Designing a minibinder against an ArsR family regulator

The target is an ArsR family transcriptional regulator from Thermoprotei.

Target sequence: MDEKGLRLSGGVRRLIPVRLEEAKALSDELRIMILEMLHERPMSVEEIVRSLRERGIMKTANTIRYHLSILKDSGLVDLTRVGRTYKYVAKSRYYAYTGDPEADKLIEEMAEEVKDDVKRIVEKLIATRGDELVAIAEKLKPCEFCVTKHFVEQVIFEIIKKSLGSVLAETTLAKNTDKEL

Starting binder: VQEEFFRLYQFIRPKLRSYFDVRRRYRRSSSSSSSSSSSLERRYRRARRQYRSAFRRFRRFVRRELDQ

The two are predicted to dock like this:
Amino acid sequence: MDEKGLRLSGGVRRLIPVRLEEAKALSDELRIMILEMLHERPMSVEEIVRSLRERGIMKTANTIRYHLSILKDSGLVDLTRVGRTYKYVAKSRYYAYTGDPEADKLIEEMAEEVKDDVKRIVEKLIATRGDELVAIAEKLKPCEFCVTKHFVEQVIFEIIKKSLGSVLAETTLAKNTDKEL
Amino acid sequence: VQEEFFRLYQFIRPKLRSYFDVRRRYRRSSSSSSSSSSSLERRYRRARRQYRSAFRRFRRFVRRELDQ
């Protein structure tokens, strides 16, 4: 391949959890606050209005619907049924996007295939090391009023990410070094 | 570019959660004149500052990359 006249992009493609459309939707204080509430639990418009009011943020239901439509159109939230009501839920789309729709669809399918195994790993970690996870999370909290659960989730994420890096470097790739391509 | 969006957003999230929770507690107790209220106000101000700093960095980056 001629190195001067024709050059494929030399940059490494990276998994990018925040797409441009998502970043645009999140460059508003109210929308990023709404999304953070929805990461904790599904919420109706009324619940969002009430929760914001508890924090001294006074917005009408119509204003909240407007911002939710933007979040939904960007792919950051979905409307789903919880019991007999419809509530908004935060999506986890920002974890593994390549920017190629076909590849991203396949990645989502494969993630769904391994989801139960990952759930089992996470549940075992909590069951066997829960007190230690909480202790670490308490050290990471910026204040005593912060919700420890959020920081436990972050600790679990870092543990799995570290373990996955080791596994990929040592086990799976070594078994596949002889591919005929 | 998209990696930087991820990094900046991940930096916001724990600070926003902290600020959000402290703000609710501060609002519920703001009519009290106890020394707890004074300590809570300092924590509210710190949490707000940390969150706003992180959010401003993210928004500035988004504006630059989007020509907005």

All structures and effects on binding described here are predicted by computation, and none has been measured.

1. What happens when the binder's first helix receives F6->Y, Y9->F, V22->F and R23->F? On the target, F6 grazes V18 and Y94, Y9 rests on L26, I32 and Y94, V22 meets C143 and F145, and R23 touches I57 and hydrogen-bonds to the R55 backbone. The variant is predicted to bind far worse than the start, which remains the incumbent, or best design so far. No reliable complex emerges, so the loss cannot be traced to any one mutation.

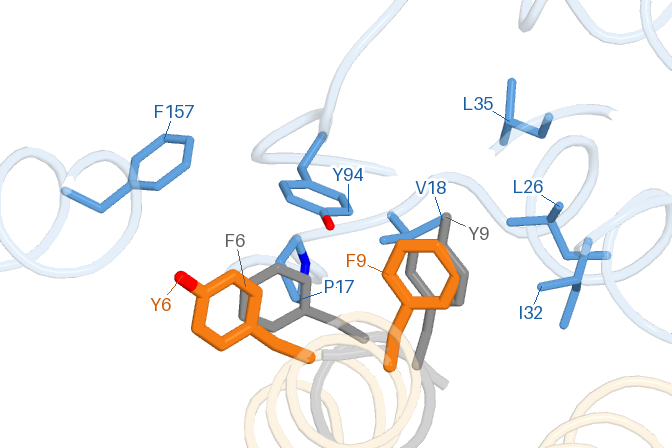
Y9->F and F6->Y, with old side chains in gray, new ones in orange, and target residues including V18, L26, I32 and Y94 in blue. Throughout, dashed lines are the polar contacts of just the one model drawn; a bond that most other predictions lack is treated as absent in the text.

2. How does the binder fare with Q2->D, V22->A and R23->Y in helix 1 and L66->Y in helix 2? Q2 touches target I16, V22 target C143 and F145, R23 target R55 and I57, and L66 target L20 and K24. Predicted affinity is higher, and all four mutations pass into the new incumbent. The binder shifts: D2 meets target P17 and hydrogen-bonds to the V18 backbone, Y23 lies along target E54, R55 and G56, Y66 covers target V18 and A23, and A22 has no lasting partner. Target E29 also gains a backbone hydrogen bond from binder Y51 and a salt bridge with binder R52. The new seating may explain the gain, though no single mutation can be credited.

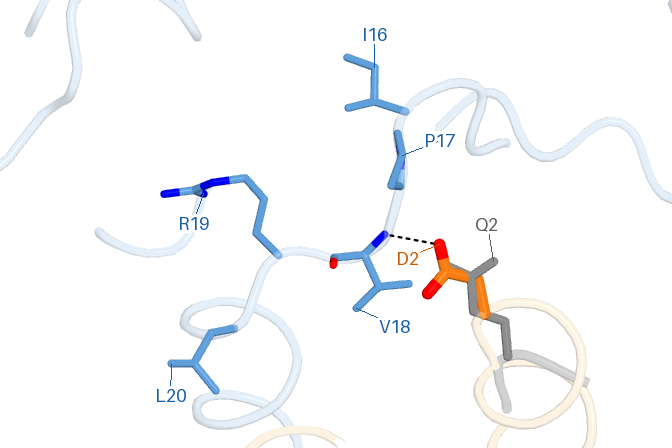
Q2->D beside target I16, P17, V18, R19 and L20.

3. Does Y23->F matter, removing the hydroxyl from the helix 1 ring that lies against target E54, R55 and G56? Predicted affinity is about the same, and the incumbent keeps Y23. Phenylalanine touches the same residues, which suggests that the ring supplies the contact and the hydroxyl adds little.

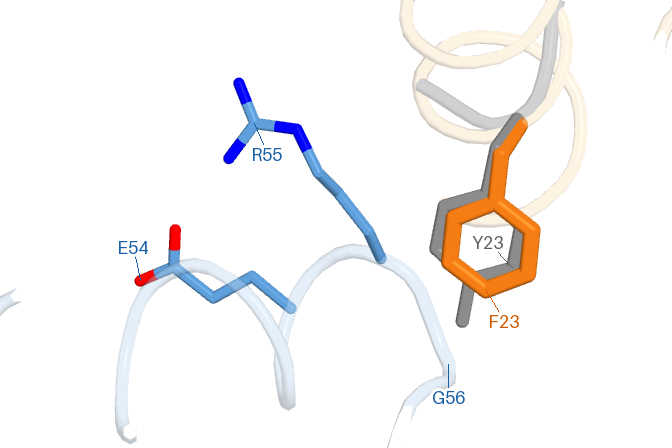
Y23->F against target E54, R55 and G56.

4. What follows from R13->H, F20->H, Y23->N and F55->L? In helix 1, R13 forms a salt bridge with target E36, F20 rests on target M33 and R55, and Y23 on target E54 to G56. In helix 2, F55 covers target S27, D28, E29 and I32. This variant is predicted to bind far worse than the incumbent and cannot be placed with confidence. Giving up a charge pair and several large hydrophobic rings together is a plausible cause.

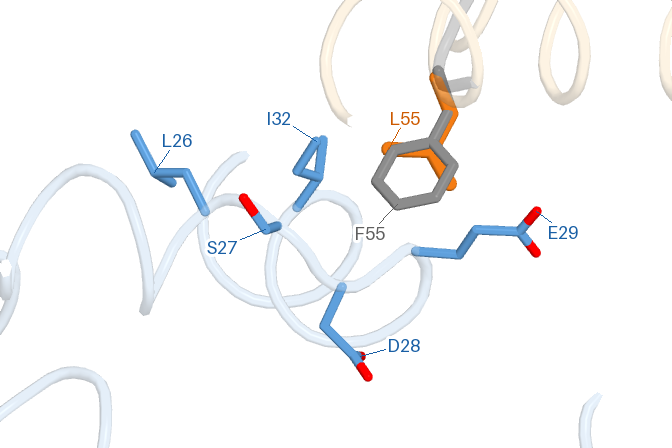
F55->L near target L26, S27, D28, E29 and I32.

5. What is the effect of R17->Y, F20->S and R27->K in helix 1 with V62->F in helix 2? R17 pairs with target E36, F20 contacts target M33 and R55, R27 has no regular partner, and V62 sits against target A23. Predicted affinity is much lower, with no dependable bound structure. Serine may leave the methionine uncovered, or phenylalanine may crowd the alanine, but the variant does not separate these possibilities.

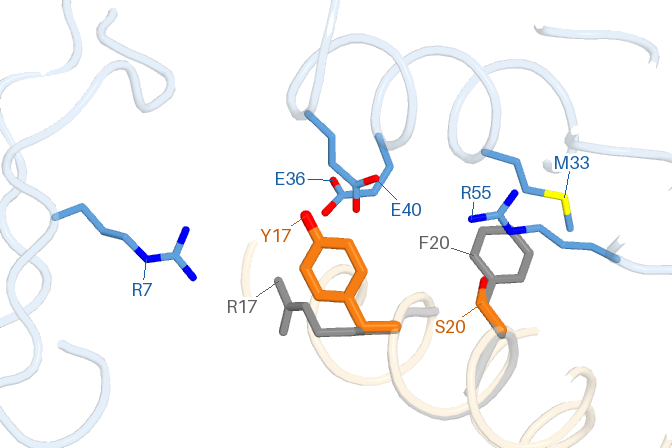
R17->Y and F20->S with target M33, E36, E40 and R55.

6. How do F5->Y, F6->W, Y51->K and R59->I work out together? Early in helix 1, F5 contacts target V18, A23 and L26, and F6 target R14 and V18. In helix 2, Y51 leans on target M33 and hydrogen-bonds to the E29 backbone, while R59 brushes target S27. The result is predicted to bind far worse, and its position on the target is uncertain. Lysine cannot reproduce the flat ring of Y51, which may contribute, as may the enlarged rings in helix 1.

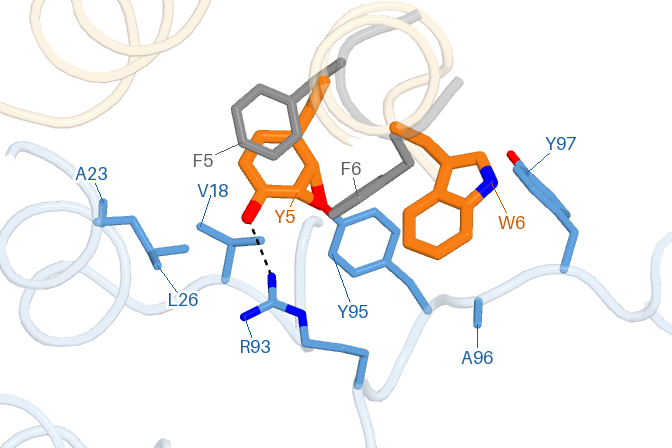
F5->Y and F6->W among target V18, A23, L26, Y95 and Y97.

7. What does Y19->R do, at a helix 1 position that only skims target M33 and I57? The variant is predicted to bind far better and becomes the incumbent. R19 touches those residues just as lightly, so its own contacts do not explain the gain. Elsewhere, binder Y9 gains a hydrogen bond to target E36, and both Y9 and binder R13 settle against that glutamate, while binder D2 loses its hydrogen bond and R17 its salt bridge. The benefit may be indirect, arising from this rearrangement around E36.

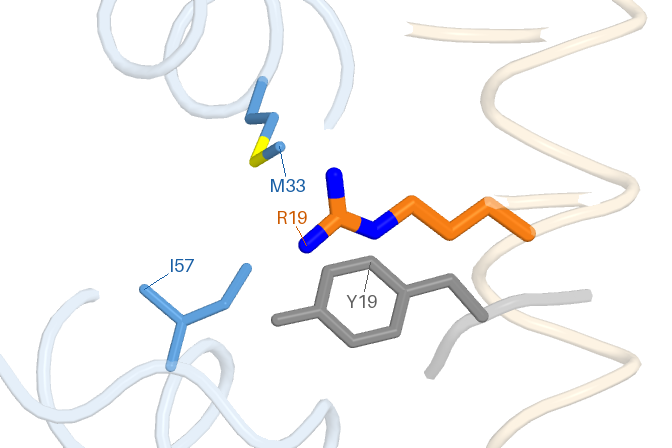
Y19->R next to target M33 and I57.

8. Where do I12->M and R27->G in helix 1, with Y51->E and F58->N in helix 2, leave the design? I12 touches target I32, R27 now hydrogen-bonds to the target's E54 backbone, Y51 engages target E29 and M33, and F58 covers target L26 and I32. Predicted affinity is far lower than the incumbent's, and no trustworthy complex is found. A glutamate near target E29 could be repelled, and asparagine seems a poor match for a hydrophobic patch, though neither effect is isolated.

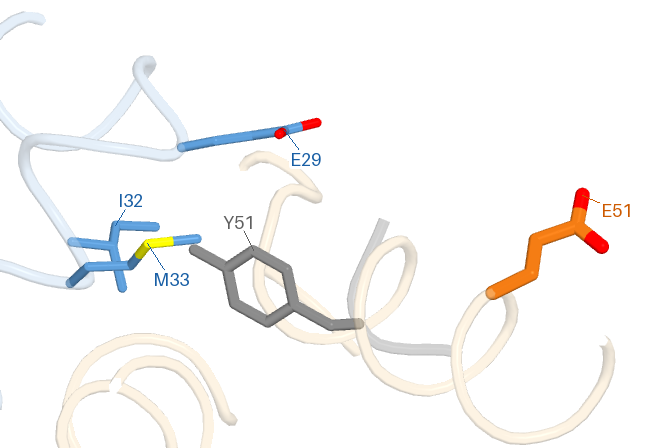
Y51->E near target E29, I32 and M33.

9. What comes of Y9->L alone, where the helix 1 tyrosine lies on target L26 and I32 and hydrogen-bonds to E36? The variant is predicted to bind worse, so Y9 stays. The binder shifts, and leucine makes only glancing contact with target L26, I32 and Y94. Hydrophobic character alone appears insufficient here, since leucine has neither the reach of the ring nor a hydroxyl to offer the glutamate.

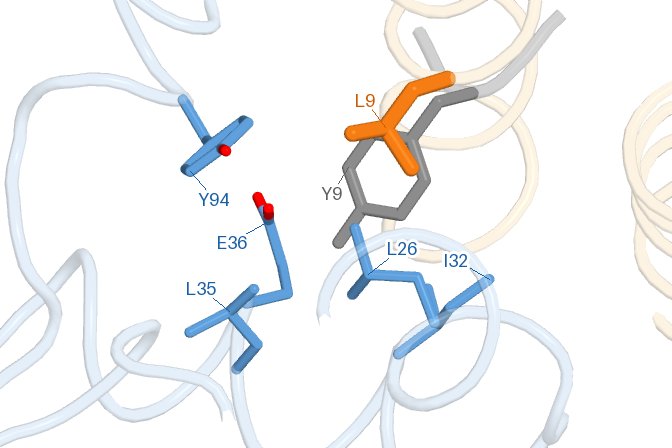
Y9->L among target L26, I32, L35, E36 and Y94.

10. How does the binder respond to I12->V, which trims one carbon from the helix 1 side chain resting on target I32? Predicted affinity is lower, and I12 is retained. Valine holds no consistent contact, and the shifted binder loses the hydrogen bonds from Y9 to target E36 and from Y51 to target E29, although R17 regains its salt bridge. The longer isoleucine probably helps seat the binder so that these hydrogen bonds can form.

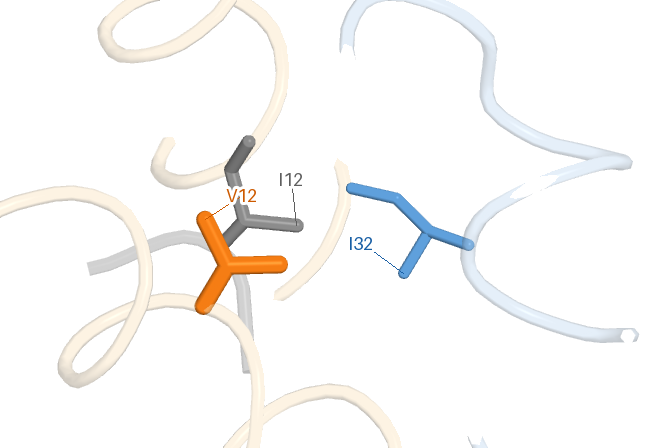
I12->V opposite target I32.

11. What about Y51->R, replacing the helix 2 ring that contacts target E29 and M33 and hydrogen-bonds to the E29 backbone? This single mutation is predicted to make the design bind far worse, leaving no well-defined complex. Although arginine could in principle pair with the glutamate, the site seems to depend on the shape and hydroxyl of tyrosine. That also fits the earlier variants carrying lysine or glutamate here.

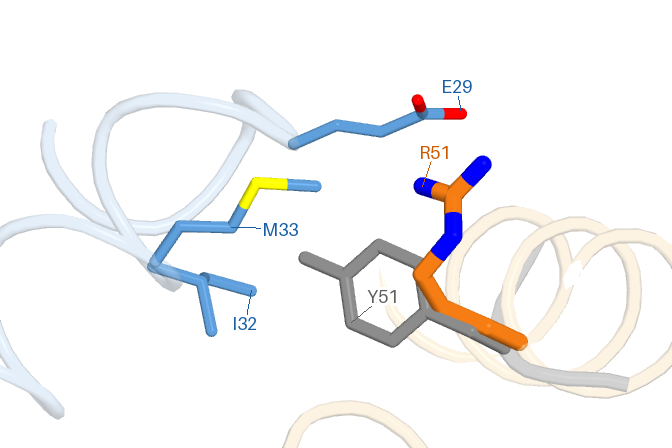
Y51->R beside target E29, I32 and M33.

12. What results from F6->D, Y9->K, L16->N and R24->K, all in helix 1? In the incumbent, F6 meets target Y95 and Y97, Y9 target L26, I32 and E36, and L16 target M33 and E36, while R24 has no stable contact. Predicted affinity is much lower, and the binder's placement is unresolved. Putting charged or polar groups on a largely hydrophobic face is the likely cause, with each mutation's share unknown.

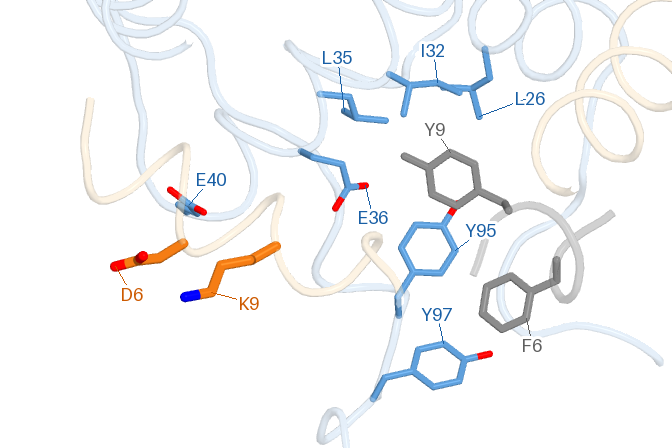
Y9->K and F6->D with target L26, I32, E36, Y95 and Y97.

13. Does F20->W make a difference, enlarging the helix 1 ring that sits on target M33 and R55? Predicted affinity is essentially unchanged, and the incumbent keeps F20. Tryptophan preserves those contacts and reaches target M37, while the binder shifts and its F6 leaves target Y95. The site apparently has room for a larger ring but offers no net reward for it.

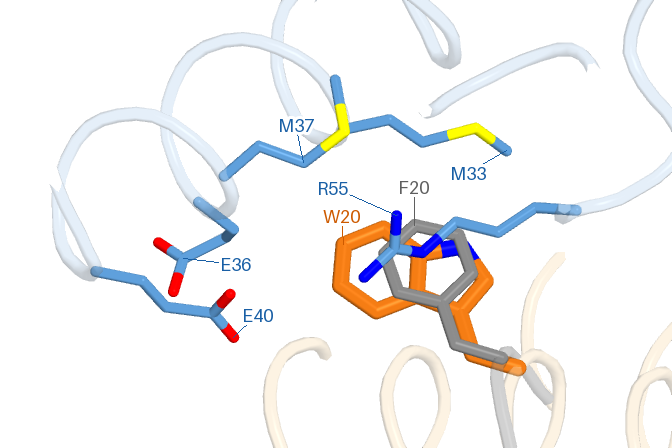
F20->W among target M33, E36, M37, E40 and R55.

14. How does a variant with F5->I and F6->G in helix 1 and F55->I and R59->S in helix 2 compare? F5 lies on target V18, A23 and L26, F6 on target Y95 and Y97, and F55 on target S27 to E29 and I32, while R59 grazes target S27. It is predicted to bind worse than the incumbent. In the shifted complex, I5 touches target V18 and L20, G6 has no persistent contact, I55 keeps only target E29 and I32, and S59 still skims target S27. The smaller side chains probably cover too little surface, though the loss belongs to the set as a whole.

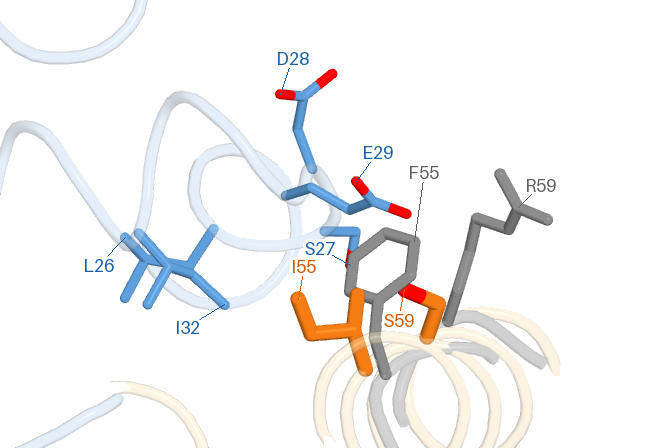
F55->I and R59->S near target S27, D28, E29 and I32.

15. What happens with F20->Y, which adds a hydroxyl to the helix 1 ring touching target M33 and R55? Predicted affinity is lower, so F20 remains. Tyrosine keeps target R55 but loses M33, and binder R27 loses its hydrogen bond to target E54. New links elsewhere, including a salt bridge from binder D67 to target K24, do not make up the difference. Since tryptophan is tolerated, the difficulty is more likely the hydroxyl near the methionine than size.

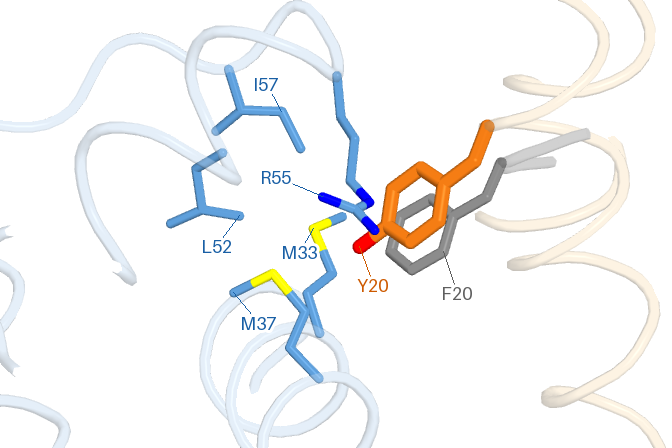
F20->Y with target M33, M37, L52, R55 and I57.

16. With binder R19 now in place, what does Y23->F do at the helix 1 contact with target E54, R55 and G56? The variant is predicted to bind about as well as the incumbent, which is kept. The binder shifts, but the ring holds the same partners, again suggesting that this hydroxyl is dispensable.

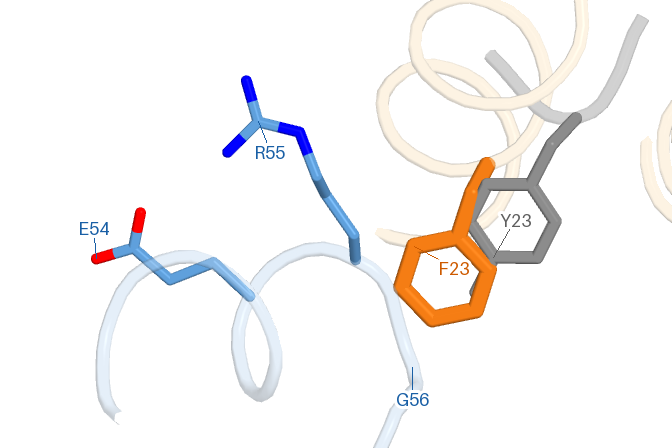
Y23->F alongside target E54, R55 and G56.

The best design overall is variant 7, which carries Q2->D, Y19->R, V22->A, R23->Y and L66->Y. It is predicted to bind far better than the start, with a confidently modelled interface.

Final binder: VDEEFFRLYQFIRPKLRSRFDAYRRYRRSSSSSSSSSSSLERRYRRARRQYRSAFRRFRRFVRREYDQ

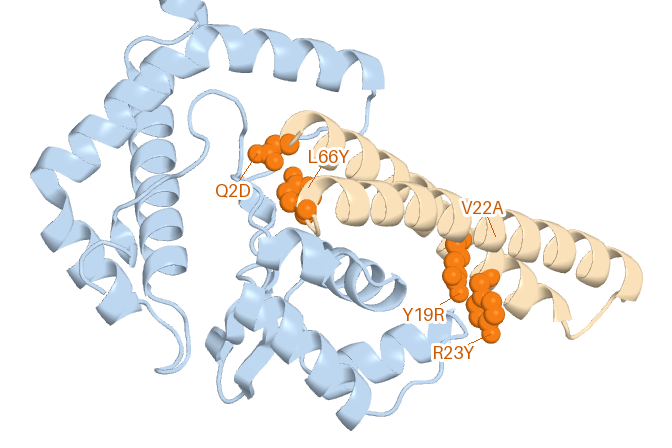
The whole final complex, with the target in pale blue, the binder in pale orange, and side chains that differ from the start as orange spheres.

The predictions favor a binder that covers target V18, A23, L26, I32 and M33 with hydrophobic side chains and offers polar partners to target E29 and E36. Single mutations support tyrosine at binder positions 9 and 51, where ring contact comes with a hydrogen bond, and isoleucine over valine at 12. Position 20 suits phenylalanine or tryptophan, and 23 takes tyrosine or phenylalanine. Arginine is strongly preferred to tyrosine at 19, for reasons its contacts leave open.

Binder F5, F6, L16, F55, F58, V62 and Y66 extend the hydrophobic face, while binder R13 and R52 form salt bridges with target E36 and E29, respectively. The case for these rests only on modelled contacts and grouped mutations. The predictions argue against shrinking the hydrophobic face or making it polar, placing a charge at position 51, and adding a hydroxyl to the ring at position 20.